# Mutating a minibinder against a helix-turn-helix protein

The target was the helix-turn-helix type 11 domain-containing protein from Enterobacteriaceae.

Target sequence: MMDSLKKRIIACIKENQPVTTDTIHQKLNVSRNSVRTELAKLRELGAIHSQVAIGHFASQEDFNLWLENGGREYMTARGAAGNKRSQEMRRRAGTVRQKIANTLRKYGPLSGKEIADMMSVTYQRIASQICEMVRLNQLVKHGKSGSYLYTAVGDAEVFPADEVTQEDIELPEMPTNIPDIFTQCRNSEAMKRVLSFYGRAV

Starting minibinder: SEALEDLSNFLQEEMGLSPEDAAEVVDKAAGAPEKLLEALIDVADREEMGLTMGELIEYAAQALEKIYPDDEDKFQEVFDIMMDA

Predicted structure:
């Protein structure tokens, strides 16, 4: 059973896949919440395929064609970029944690704002690392919300920087809807040649 | 809602969320900023992003900073509620 909005959303996906909820909302001039709700229903019915971090496709078959036409390479590069962001975050975290521990060892129990003041940074820049260090048992938190004081646990170095090197990969542009490919390429000899070409690393 | 636009841009550009996922997080945070971490956990789990809890807490703090960039007291109040939940 399909109402007018569901039909409009499916048509928008077929014309623009892979397409995000935000783009559907804009193109149909329908509230973002309404589109989100209907997309969830369409996914539940199996009427569309939604791919993590990519967007919506009109079917699993259309997603598979997208994968074979540049999508696989895009997803691999996106994963590598995510790994690079995580490694940079860990490296920066190691430096910040060392400074927090050293500050507490030098000045004794301090609040998060006092730690930040001693480090000449804003509290916002270190709050997450203080919390994480407590969770990792590298600091002890004392008191109640709004008035926490912290102490460092032990003297051992417990905050090594992560020095994992990974190849920088610039994200290619995400392949967009190519209606002729989805129509022509299902069983065509032209697609067989294209697919053999895309089997190379570059 | 300049702050909410900055939040959306941060989620997309720095965290790598899709526009759809970023909008979902912004919508949830607009009325209840202390729910930021929950929203990020939900999206990261659903999208199978492979983020650690430490990374999620870091993203939550950076996101909350976009909402309260100049108000350390408000940031601390909300962040403490967020972490205690």
């Amino acid at each position: 059973m399909m109402d007018s909005l569901k039909k409009r959303i499916i048509a928008c996906i077929k014309e623009n896949q892979p397409v995000t909820t935000d783009t559907i909302h804009q193109k149909l001039n329908v509230s973002r919440n309404s589109v989100r709700t209907e997309l969830a229903k369409l996914r539940e019915l199996g009427a569309i395929h939604s791919q993590v971090a990519i967007g919506h496709f009109a079917s699993q078959e259309d997603f598979n064609l997208w994968l074979e036409n540049g999508g696989r390479e895009y997803m691999t590069a996106r994963g590598a970029a995510g790994n690079k962001r995580s490694q940079e975050m860990r490296r920066r975290a190691g430096t910040v944690r060392q400074k927090i521990a050293n500050t507490l060892r030098k000045y004794g129990p301090l609040s998060g704002k006092e730690i930040a003041d001693m480090m000449s940074v804003t509290y916002q820049r270190i709050a997450s690392q203080i919390c994480e260090m407590v969770r990792l048992n590298q600091l002890v938190k004392h008191g109640k919300s709004g008035s926490y004081l912290y102490t460092a646990v032990g003297d051992a170095e417990v905050f090594p920087a992560d020095e994992v090197t990974q190849e920088d990969i610039e994200l290619p542009e995400m392949p967009t809807n190519i209606p002729d490919i989805f129509t022509q390429c299902r069983n065509s000899e032209a697609m067989k040649r294209v697919l053999s070409f895309y089997g190379r690393a570059v | 809602s300049e702050a909410l636009e900055d939040l959306s841009n941060f989620l997309q550009e720095e965290m790598g969320l899709s526009p759809e996922d970023a909008a979902e997080v912004v919508d949830k945070a607009a009325g209840a900023p202390e729910k930021l971490l929950e929203a990020l956990i939900d999206v990261a789990d659903r999208e199978e992003m492979g983020l650690t809890m430490g990374e999620l807490i870091e993203y939550a703090a950076q996101a909350l900073e976009k909402i309260y960039p100049d108000d350390e007291d408000k940031f601390q109040e909300v962040f403490d509620i967020m972490m205690d939940a």

All structures and binding effects here were predicted, not measured, and may be mistaken.

## M83W

We began in binder helix 5, where M83, resting against target C131, became tryptophan. Computed binding went down. The ring touched both C131 and target R135, but binder D80 lost its hydrogen bond to target S145. Perhaps the extra bulk unsettled this end of the helix.

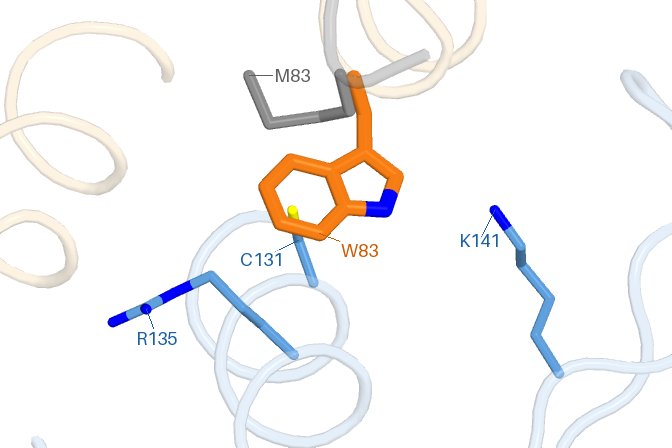
M83W beside target C131, R135 and K141, with the old side chain gray, the new one orange and target residues blue. Here and below, any dashes link polar atoms that lie close in one sampled model; the description keeps to bonds found in a majority of the models.

## F75W

In the same helix, F75 lay against target Y123, Q124 and A127. Tryptophan here made the design far less likely to bind, by the model. No reliable bound arrangement emerged, so we could only suspect that the site was too tight for a double ring.

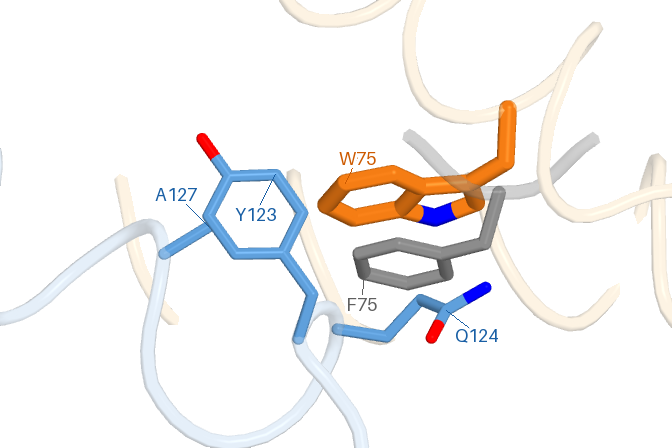
F75W with target Y123, Q124 and A127.

## E72F

Binder E72 touched target Y123 and Q124 and hydrogen-bonded to the Y123 backbone. With phenylalanine in its place, computed binding fell sharply, and the binder could not be placed with confidence. Phenylalanine's side chain cannot form that hydrogen bond, which may have contributed.

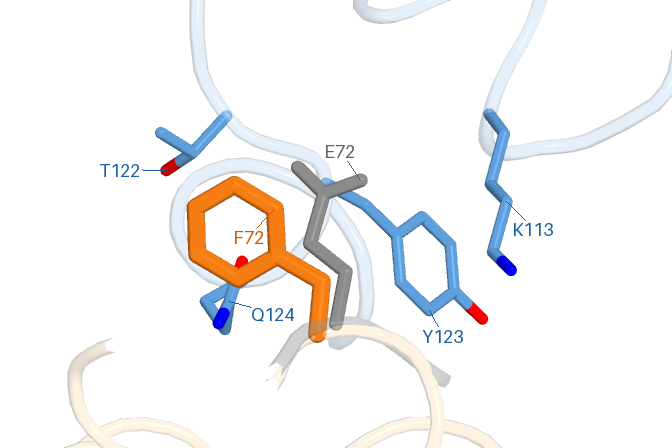
E72F laid onto the earlier design's pose, near target K113, T122, Y123 and Q124.

## D71Y

Next door, in a binder loop, D71 only grazed target Q124. Changing it to tyrosine sent computed binding far down and left the complex uncertain. So faint a contact did not explain the loss.

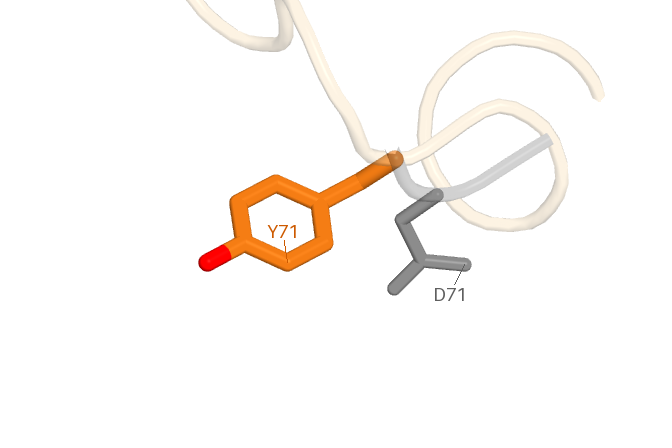
D71Y, with no target residue close enough to draw.

## F79N

Back in helix 5, F79 covered target A127 and C131. The asparagine variant was less likely to bind, by the model. N79 merely brushed target Y123 and A127, although binder I57 and Q76 picked up contacts. A small polar group was probably a poor cover for this nonpolar patch.

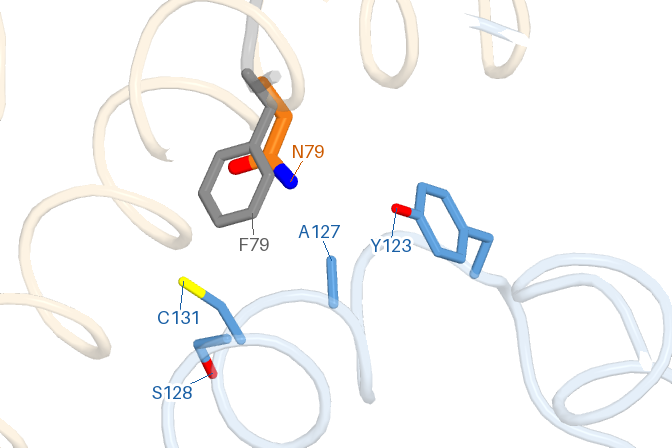
F79N among target Y123, A127, S128 and C131.

## D80E

Binder D80 hydrogen-bonded to target S145 and the G146 backbone and leaned on Y148. When it was lengthened to glutamate, computed binding went up, and this variant replaced the start as the working design. E80 kept the same partners, while binder E72 gained contact with target K113 and binder Y68 lost a backbone hydrogen bond to target Q124. The longer acid may have let helix 5 settle differently.

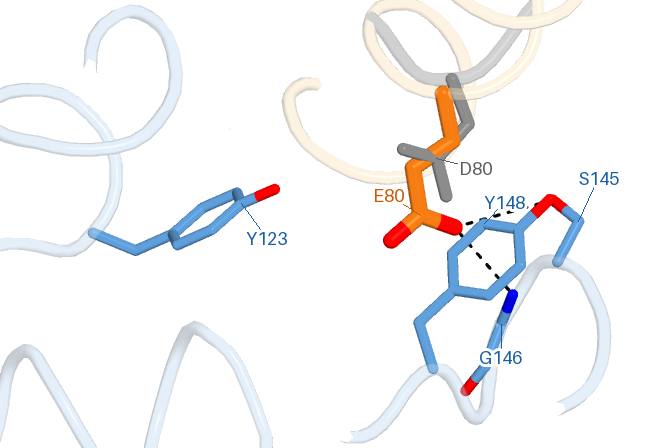
D80E with target Y123, S145, G146 and Y148.

## P69Q

Glutamine then replaced P69, a binder loop residue in glancing contact with target Q124. Computed binding dropped. Q69 found no lasting partner on the target, and the loop may have missed proline's rigidity.

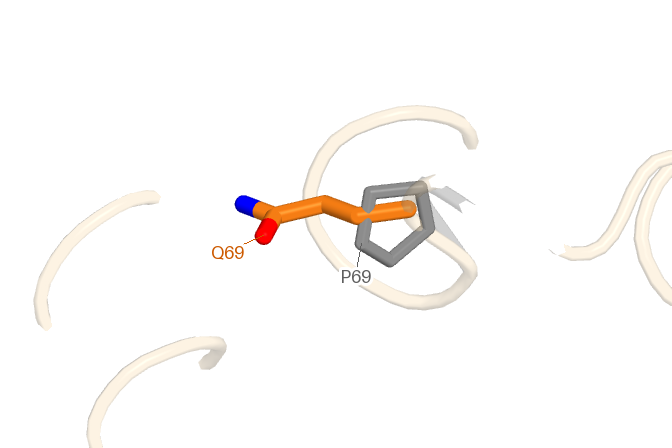
P69Q, with no target residue within drawing range.

## E20D

Over in binder helix 2, E20 hydrogen-bonded to target T21. Shortening it to aspartate made binding more likely, by the model, and the mutation was carried forward. D20 also bonded to T21, so the contacts offered no clear explanation, though a shorter side chain may have cost less to hold still.

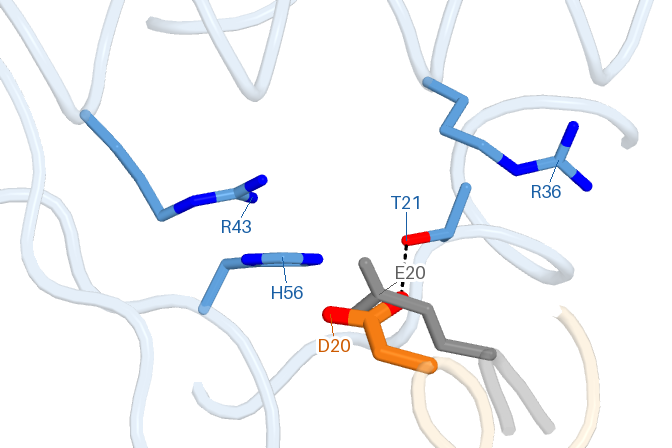
E20D near target T21, R36, R43 and H56.

## L56H

L56, in binder helix 4, had no consistent contact with the target. With histidine there, computed binding rose, and the working design became E20D+L56H+D80E. The histidine made no steady contact either. Elsewhere, binder M15 gained a backbone hydrogen bond to target R85, and binder E47 met target A53 and formed a salt bridge with R78. The benefit was presumably indirect.

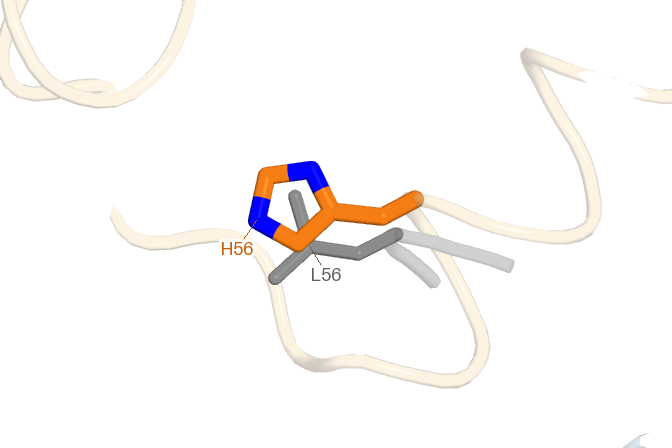
Binder mutation L56H, with no target residue near enough to show.

## Y68N

Binder loop residue Y68, by now scarcely touching target Q124, became asparagine. The model rated this variant far less likely to bind and gave no dependable complex. The ring may have supported the binder's own structure, since its target contact could hardly account for this.

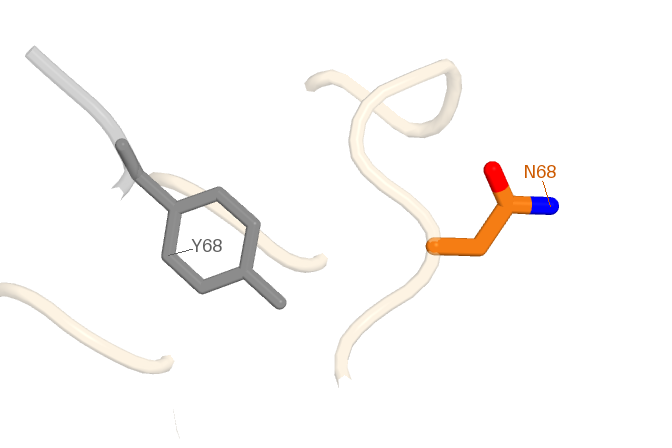
Y68N laid onto the earlier design's pose, with no target residue in range.

## E58M

In helix 4, E58 lay against target M89 and S128 and hydrogen-bonded to S128 and Q129. Swapping in methionine lowered computed binding greatly. Of those contacts only M89 remained, and binder M15 lost its bond to target R85. The polar partners apparently needed a better hydrogen-bond acceptor than sulfur.

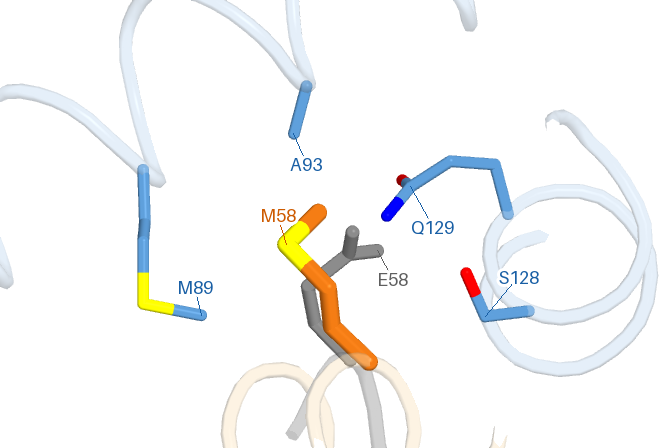
E58M with target M89, A93, S128 and Q129.

## Y59R

Its binder neighbor Y59, also resting on target M89, was changed to arginine. Computed binding went down steeply. R59 held no stable contact, and the binder shifted, losing contacts with target R85, A53 and T20. A positive charge probably suited neither the nonpolar M89 nor the target arginines around it.

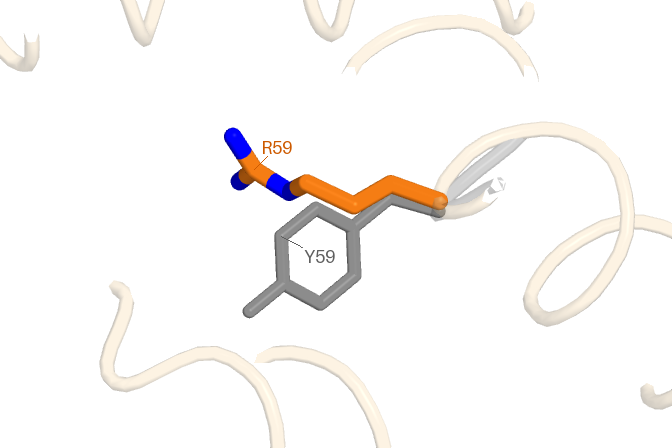
Y59R, with the old binder laid onto the new pose and no target residue close enough to draw.

## D84G

Near the end of helix 5, D84 formed a salt bridge with target K141 and a hydrogen bond to Y148. Glycine left computed binding about level, and the working design kept D84. Both interactions vanished, as did binder E72's contact with target K113, while binder Y68 and P69 gained backbone hydrogen bonds to target Q124. Those may have compensated, or D84 may have contributed little.

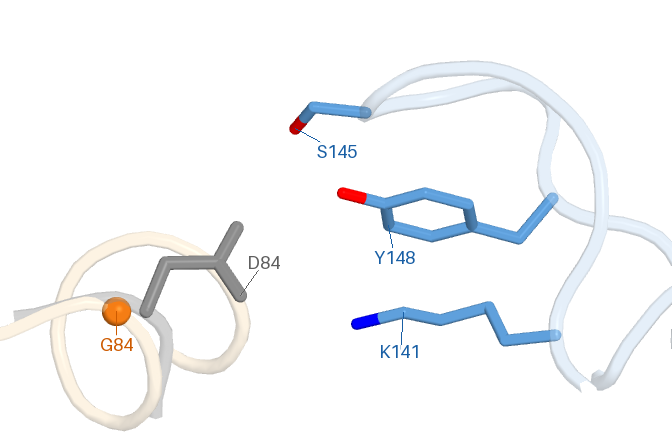
D84G beside target K141, S145 and Y148.

## E14W

In binder helix 1, E14 only skimmed target R85. As tryptophan, it left the design much less likely to bind, by the model. W14 lay on target R36 in a shifted complex that gained contacts with target C131 and L171 but lost those made by binder M15, G16 and S18. Removing an acid near target arginines may have loosened this stretch.

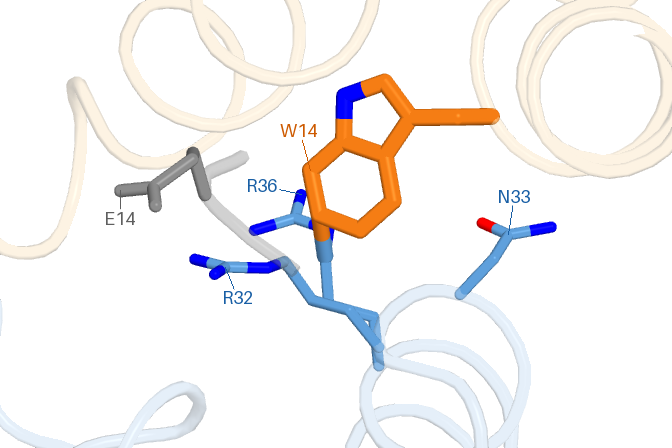
E14W near target R32, N33 and R36, with the old binder laid onto the new pose.

## E80D

Binder E80, touching target S145, G146 and Y148, was then returned to aspartate. Computed binding was essentially unchanged, and E80 stayed. D80 kept only the S145 bond and binder E72 lost some packing, but binder Y68 regained its bond to target Q124. Glutamate's earlier advantage therefore seemed uncertain, or dependent on the rest of the sequence.

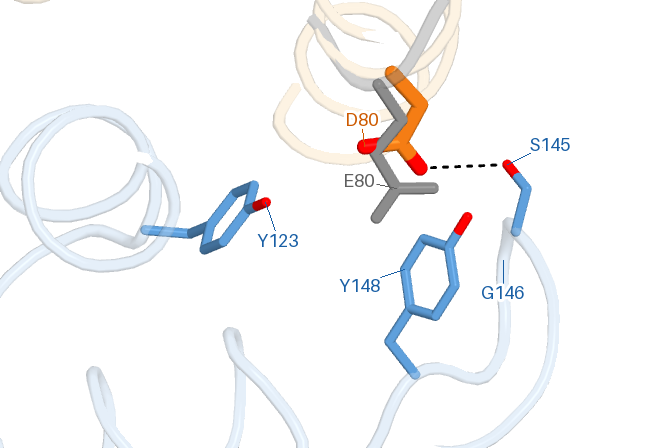
E80D with target Y123, S145, G146 and Y148.

## F75I

Binder F75, still against target Y123, Q124 and A127, became isoleucine. A large fall in computed binding followed. I75 missed A127, and although helix 5 gained other contacts, links to target R78, R85 and R135 disappeared. Together with F75W, this suggested a site fitted to phenylalanine's size and shape.

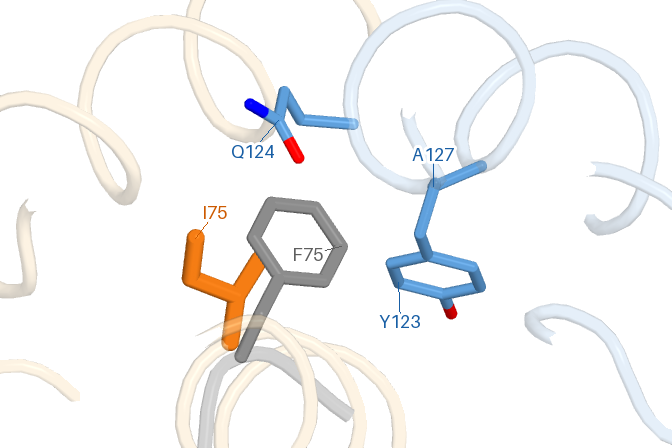
F75I against target Y123, Q124 and A127.

## E58W

Tryptophan next replaced binder E58, the partner of target M89, S128 and Q129. By the model, binding became less likely. The ring touched M89 and Q129 without the hydrogen bonds, and binder M15 again let go of target R85. Broader packing may explain why this cost less than methionine.

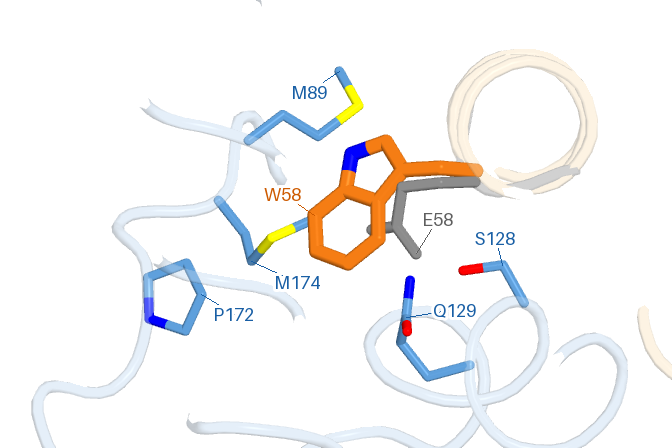
E58W among target M89, S128, Q129, P172 and M174.

## E14L

Binder E14, with its light touch on target R85, was changed to leucine. Computed binding went far down. L14 had no steady partner, and the binder moved, bringing its Y59 onto target M174 and P175 and losing the contacts of its M15, G16 and S18. The resemblance to E14W pointed to the missing acid more than to bulk.

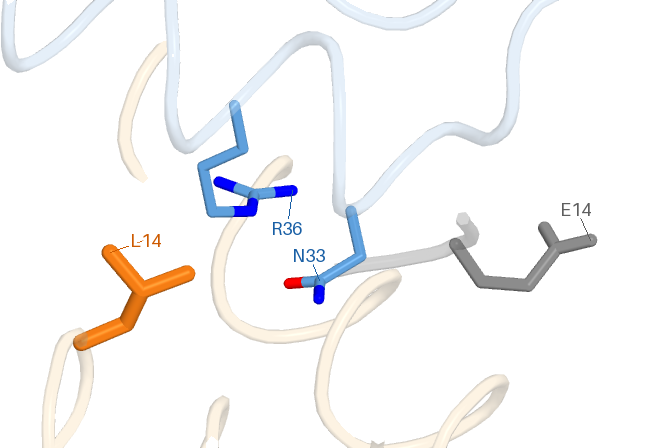
E14L near target N33 and R36, with the old binder laid onto the new pose.

## E20D+L56H+D80E

The best design overall carried these three mutations. By the model, it was far more likely to bind than the start, and its interface was predicted with confidence.

Final sequence: SEALEDLSNFLQEEMGLSPDDAAEVVDKAAGAPEKLLEALIDVADREEMGLTMGEHIEYAAQALEKIYPDDEDKFQEVFEIMMDA

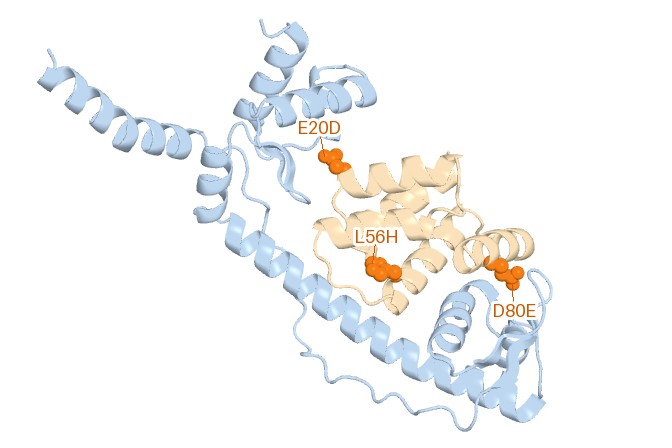
The whole final complex, with the target pale blue, the binder pale orange and the side chains of E20D+L56H+D80E as orange spheres.

So what did this target want? In binder helix 5, the predictions favored phenylalanines at 75 and 79 and methionine at 83, covering the target surface from Y123 to C131. Acids flanked them, with E72 bonding to the backbone of target Y123 and position 80 to target S145. Glutamate at 80 did at least as well as aspartate, while the salt bridge from binder D84 appeared dispensable.

In helix 4, the predictions favored glutamate at 58 for target S128 and Q129, tyrosine at 59 for target M89, and histidine over leucine at 56. In helix 2, they preferred the shorter acid at 20, facing target T21.

They argued against replacing binder acids 14, 58, 71 or 72 with hydrophobic or aromatic side chains, against tryptophan at 75 or 83, and against arginine at 59. They also favored keeping binder Y68 and P69, where mutations lowered computed binding even though those residues hardly touched the target.